Designing a minibinder against a Nautiliaceae stress-response A/B barrel protein

The starting design was a helical minibinder of 93 residues, modelled against a stress-response A/B barrel domain-containing protein from Nautiliaceae.

Target sequence: MIKHVVIFKTQKNAPLNEFKKRIEDLKIYIKEIKSIEVGIDIRFDKNPSDFCVITKVENIKDLEIYATHPKHLEVIEFIKPYIKERCVVDYEK

Starting design: GLSEKEVEELEKKLLKIFPKPFKEFIKKALEKLKDAEMSEEERKILEKAIKLALKGNPEKVRLSLIYVMIDVYFDIDSARRALEKLEELVEKQ

This is the structural model for those sequences.
Amino acid sequence: MIKHVVIFKTQKNAPLNEFKKRIEDLKIYIKEIKSIEVGIDIRFDKNPSDFCVITKVENIKDLEIYATHPKHLEVIEFIKPYIKERCVVDYEK
Amino acid sequence: GLSEKEVEELEKKLLKIFPKPFKEFIKKALEKLKDAEMSEEERKILEKAIKLALKGNPEKVRLSLIYVMIDVYFDIDSARRALEKLEELVEKQ
């Protein structure tokens, strides 16, 4: 199993609840997703990240399929104007 | 940036060597090279990543190329780091 974890900083006007809905809905369309979760920051520290995405897939091939899926690309296009920074870690579970 | 003819030549090369699940993703990324809104620095990173991947073993470089193609949408520093990883993989083959 592979965990794909992405942490985002966004512009202040980013519609984070809509991001959460659209991202978590990818599980409906992408069968390779074992689980997907969006967390929205509640700490509100001096320099916080704003939301994260935690995606679980079976293997590297499924990660490639997820990353290149047309529905995932639609979500990227939707969130892209609001993203300031992005950090990614992929690890085996 | 690259001429229309140069983009078409890269498209043909990539479409011949990547598996069908990635074909639409590759086409979409190459259309982005023609996008007037893409910065020159982003364009150069994507162009270099594509040319490097064409020199490498597709099975070993494909995920790194996918990361560059996605990261350039979000954050130039992330895209640069992904390109450096791709360079390492191609050099070690």

The binder's fourth helix lay along the target's helical stretch from Leu63 to Lys80 and reached strand residues Arg86 and Asp90. The binder's second helix and the loop before it sat near target Glu64, Thr68 and Leu73, while its fifth helix met the backbone of target Arg86. All structures and outcomes here were computed, with nothing measured in an assay. Mutations are always on the binder, and each variant was built on the running best.

1. F74Y on the target: probable impairment. Binder Phe74, in the fourth helix, nestled among target Ile76, Ile79, Lys80, Ile83 and Arg86. Tyrosine kept these neighbours and added target Phe8, so lost contacts were not the explanation. Its hydroxyl may have been costly to bury in this largely nonpolar pocket.

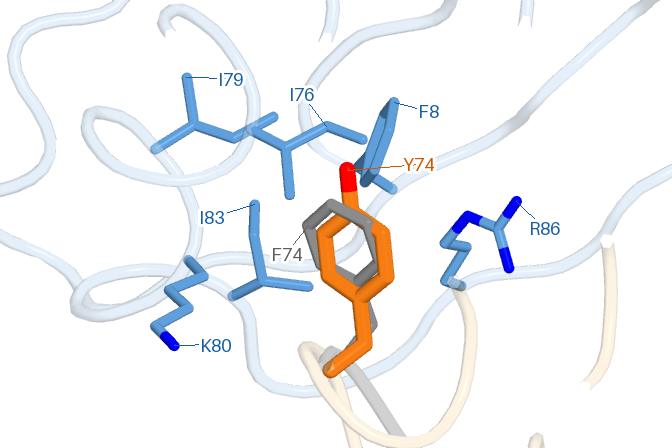
F74Y amid target Phe8, Ile76, Ile79, Lys80, Ile83 and Arg86, with the old side chain gray, the new one orange and target residues blue. Only one of the repeated predictions is pictured each time, with dashes for its possible hydrogen bonds; the description keeps to bonds found in a majority of the models.

2. When L63A and S78L were introduced together, predicted binding was greatly weakened. Binder Leu63 had rested against target Leu63 and Glu64, and binder Ser78 had hydrogen-bonded to the backbone of target Arg86. The variant could not be placed reliably. Either lost nonpolar bulk or the lost hydroxyl could have been responsible.

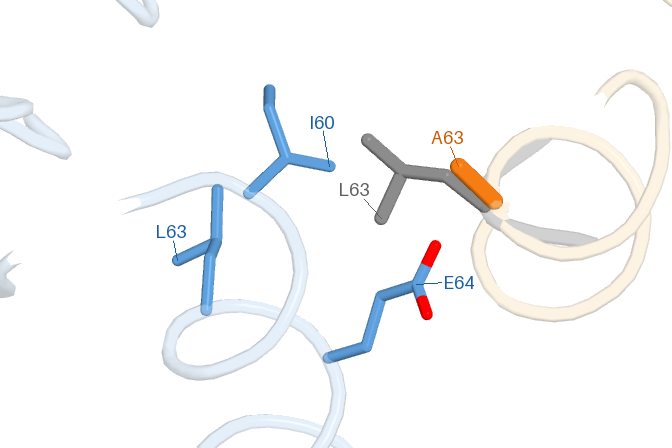
L63A near target Ile60, Leu63 and Glu64.

3. Predicted affinity after R62E stood far below that of the running best. Binder Arg62, in the fourth helix, had formed a salt bridge with target Glu64. With glutamate there, no dependable binding arrangement emerged, plausibly because attraction had turned into repulsion.

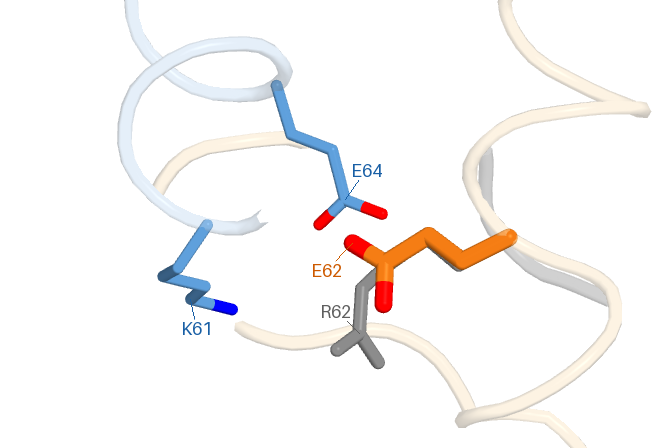
R62E near target Lys61 and Glu64.

4. The K28F and A82S variant looked, in the model, like a much better binder, and became the running best. Binder Lys28, in the second helix, had only grazed target Leu73, whereas phenylalanine settled against it, a natural nonpolar pairing. Binder residue 82 stayed clear of the target. Elsewhere, binder Ile70 gained contact with target Arg86, and binder Asp75 with target Lys84. The ring was the more obvious explanation, but neither mutation was tested alone.

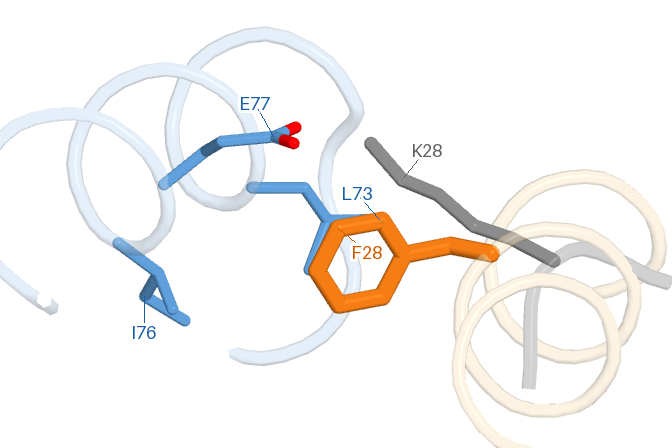
K28F near target Leu73, Ile76 and Glu77.

5. R62M with F74T: probable large impairment. Methionine at binder position 62 still lay against target Glu64 but could not form the salt bridge. Threonine at 74 only brushed target Ile83 and Arg86, vacating most of the pocket the ring had filled. Binder contacts with target Lys84, Arg86 and Val88 also slipped elsewhere. Both mutations may have contributed.

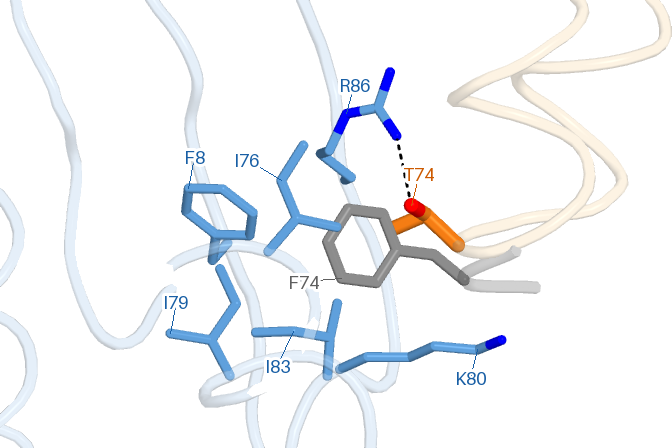
F74T amid target Phe8, Ile76, Ile79, Lys80, Ile83 and Arg86.

6. When F22M was introduced, predicted binding improved, and the mutation was carried forward. In the running best, the binder's loop residue Phe22 had touched only target Glu64. Methionine reached target Ile65 and Thr68 as well, suggesting that a flexible chain followed this helix surface better than a rigid ring.

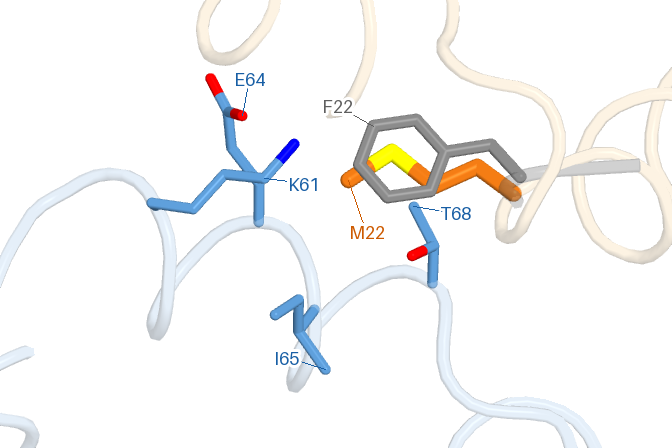
F22M near target Lys61, Glu64, Ile65 and Thr68.

7. Computed affinity after F28L and D71N stood far below that of the running best. Binder Phe28 had covered target Leu73 and Glu77, while leucine scarcely reached Leu73. Binder Asp71's salt bridge to target Arg86 became a neutral hydrogen bond, and binder Ile70 lost contact with that arginine. Reduced coverage and lost charge were both plausible causes.

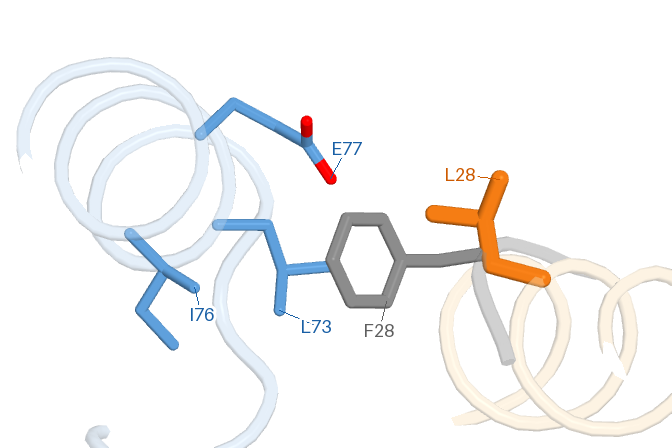
F28L near target Leu73, Ile76 and Glu77.

8. The R81K variant looked like a worse binder than the running best in the prediction. Binder Arg81, in the fifth helix, had lain along target Glu85, salt-bridged to it and hydrogen-bonded to the backbone of target Arg86. Lysine held none of these, though binder Phe28 picked up target Ile76. Charge alone seemed insufficient without arginine's reach and multiple hydrogen-bond donors.

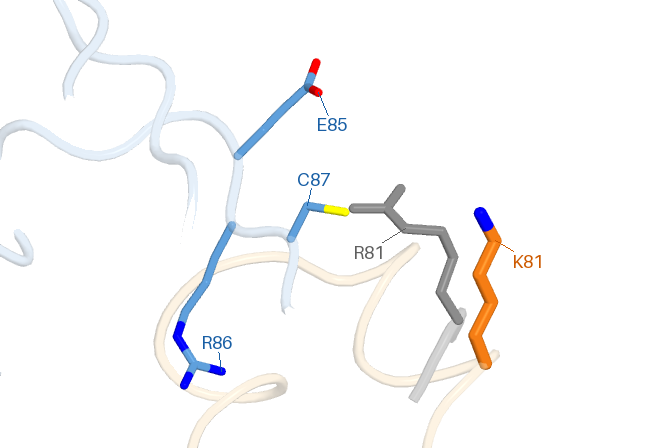
R81K near target Glu85, Arg86 and Cys87.

9. E24Q with Y67K: probable impairment. Binder residue 24 touched target Pro70 either way. Binder Tyr67 had contacted target His4, Val88 and Asp90, hydrogen-bonding to the histidine and aspartate. Lysine offered only a salt bridge to Asp90, and binder Ile70 and Tyr73 lost contacts too. One charge pair probably could not replace the ring and hydroxyl, although Y67K was not tested alone.

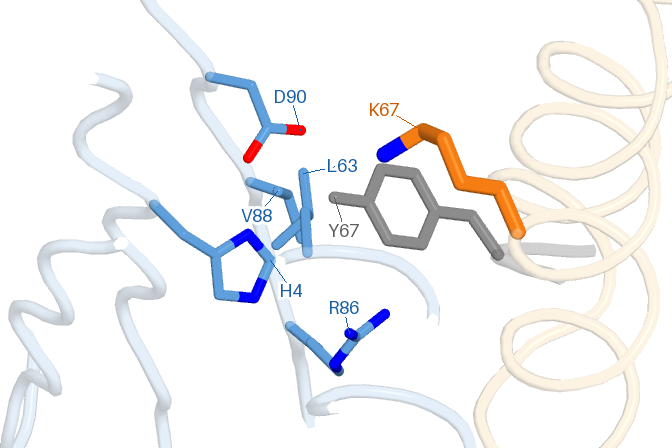
Y67K near target His4, Leu63, Arg86, Val88 and Asp90.

10. When I66F and D71N were introduced, modelled binding was sharply weakened. Binder Ile66 had fitted against target Glu64 and Thr68, and binder Asp71 had paired with target Arg86. The model found no convincing complex. The larger ring may have crowded the target helix, but D71N had now appeared in two much weaker variants and was also a suspect.

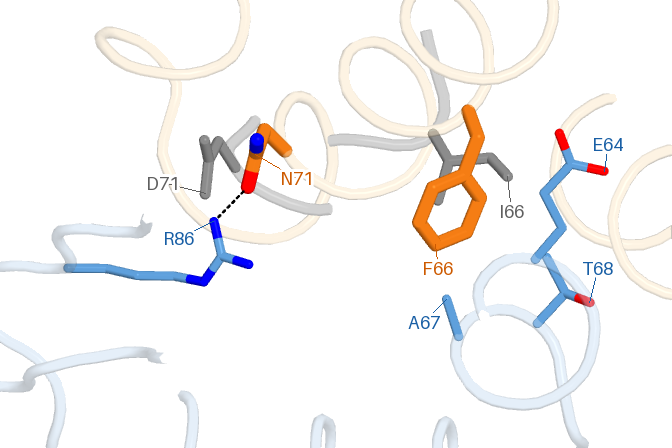
I66F and D71N near target Glu64, Ala67, Thr68 and Arg86.

11. Predicted affinity after V7I and E24P stood above that of the running best, so both were kept. Binder residue 7, in the first helix, lay away from the interface. Binder Glu24 had rested on target Pro70, while proline only skimmed target Leu73. The contacts did not explain the gain. Proline might have steadied the start of the binder's second helix, or isoleucine its core.

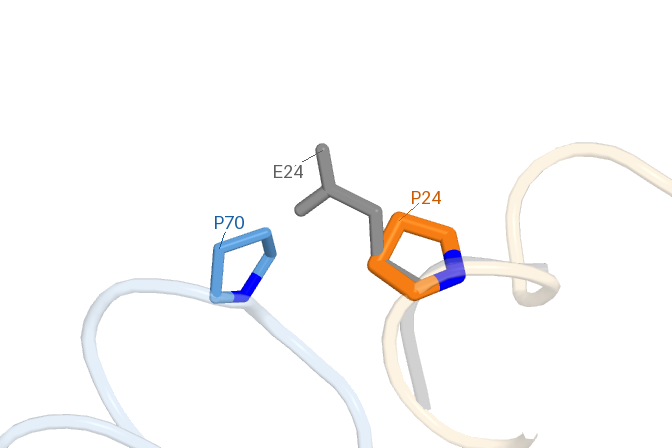
E24P near target Pro70.

12. The L63V variant looked, computationally, like a far worse binder than the running best. Binder Leu63 had spanned target Ile60, Leu63 and Glu64, but valine retained only Glu64. The shorter side chain apparently could not reach the nonpolar patch, which also fitted the earlier variant containing alanine here.

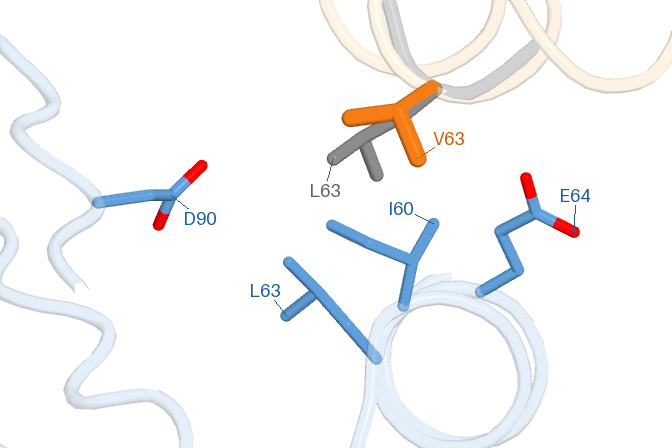
L63V near target Ile60, Leu63, Glu64 and Asp90.

13. R81L with K85F: probable large impairment. Leucine gave up all of binder Arg81's links to target Glu85 and Arg86, and phenylalanine lost binder Lys85's faint contact with target Val88. Binder Pro24 gained target Pro70, but binder Ile70, Phe74 and Asp75 each lost a contact. Losing the arginine likely mattered, as with R81K, though K85F may have added to the cost.

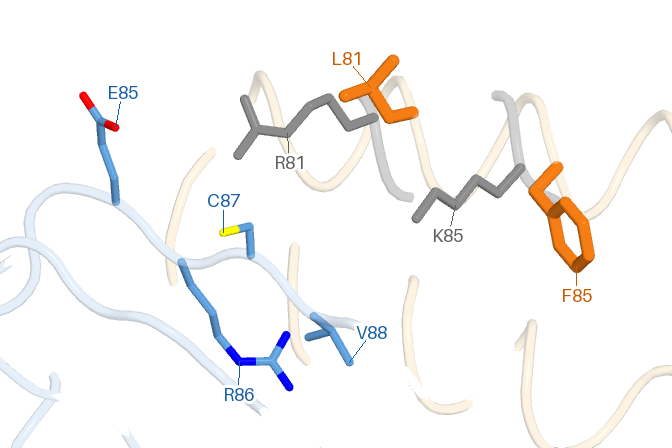
R81L and K85F near target Glu85, Arg86, Cys87 and Val88.

14. When L10Y and M22G were introduced, predicted binding fell steeply. Binder residue 10 never engaged the target. Glycine erased binder Met22's contacts with target Glu64, Ile65 and Thr68. Binder Arg81 also lost its hydrogen bond to the target backbone, while binder Pro24 gained target Pro70. The missing methionine was the visible explanation, but tyrosine could have disturbed the binder's fold.

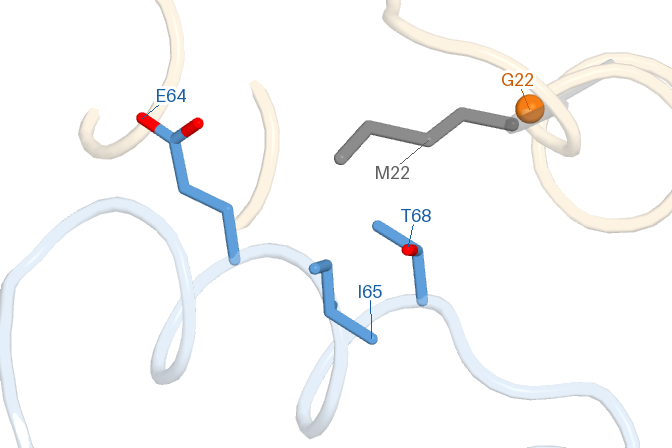
M22G near target Glu64, Ile65 and Thr68.

15. Expected affinity after M22N and I66L stood far below that of the running best. Asparagine traded binder Met22's broad contact for a hydrogen bond to target Thr68. Leucine at binder position 66 kept target Thr68 but exchanged Glu64 for Ala67, and binder Leu63 lost target Ile60 and Glu64. Together, the mutations appeared to loosen the fit along this target helix.

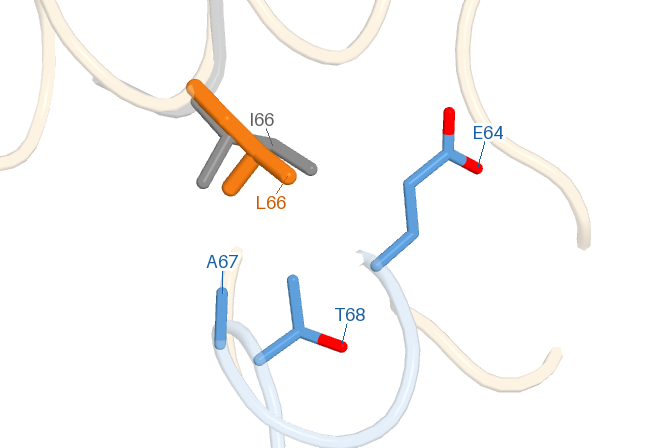
I66L near target Glu64, Ala67 and Thr68.

16. The R62K and S78A variant looked like a worse binder than the running best in the model. Lysine at 62 kept the charge but hardly reached target Glu64, and alanine lost binder Ser78's hydrogen bond to the backbone of target Arg86. Binder Asp75 bonded to that backbone instead and touched target Glu85, while binder Tyr73 lost contacts with target Ile76, Glu77 and Lys80. The new contacts seemingly did not offset the losses.

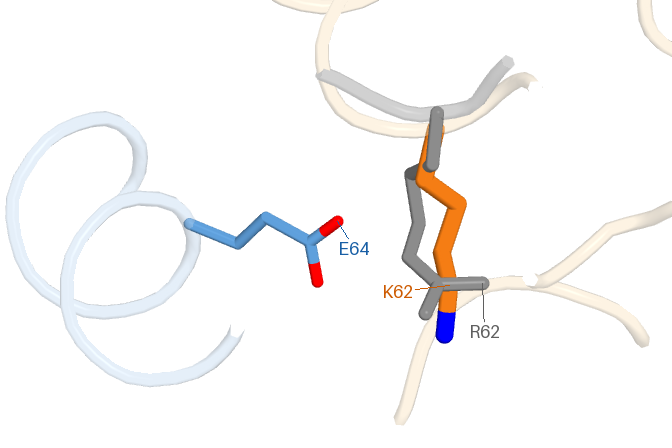
R62K near target Glu64.

The overall best design came from variant 11 and carried V7I, F22M, E24P, K28F and A82S. It had a confidently modelled interface and was predicted to bind far better than the start.

Final design: GLSEKEIEELEKKLLKIFPKPMKPFIKFALEKLKDAEMSEEERKILEKAIKLALKGNPEKVRLSLIYVMIDVYFDIDSARRSLEKLEELVEKQ

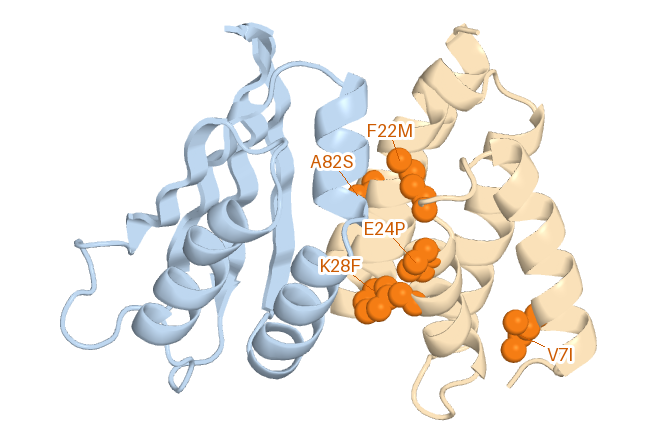
The final complex, with the target pale blue, the binder pale orange and side chains that differ from the start as orange spheres.

Against the target's helices, the predictions favored well-fitted nonpolar side chains: binder Leu63 reaching target Ile60 and Leu63, flexible Met22 over target Glu64, Ile65 and Thr68, and Phe74 in the pocket around target Ile76, Ile79 and Ile83. Binder Phe28 on target Leu73 and Ile66 beside target Thr68 also looked useful, though only paired mutations tested them. Binder Phe25, Ile70 and Tyr73 added coverage but were never varied.

For polar contacts, the predictions favored arginine at binder positions 62 and 81, facing target Glu64 and Glu85. With less direct evidence, they favored binder Asp71 against target Arg86, Ser78 on that residue's backbone, and Tyr67 bridging target His4 and Asp90. They argued against shortening the nonpolar anchors, adding a hydroxyl at binder position 74, placing an acid opposite target Glu64, or assuming that lysine could stand in for arginine.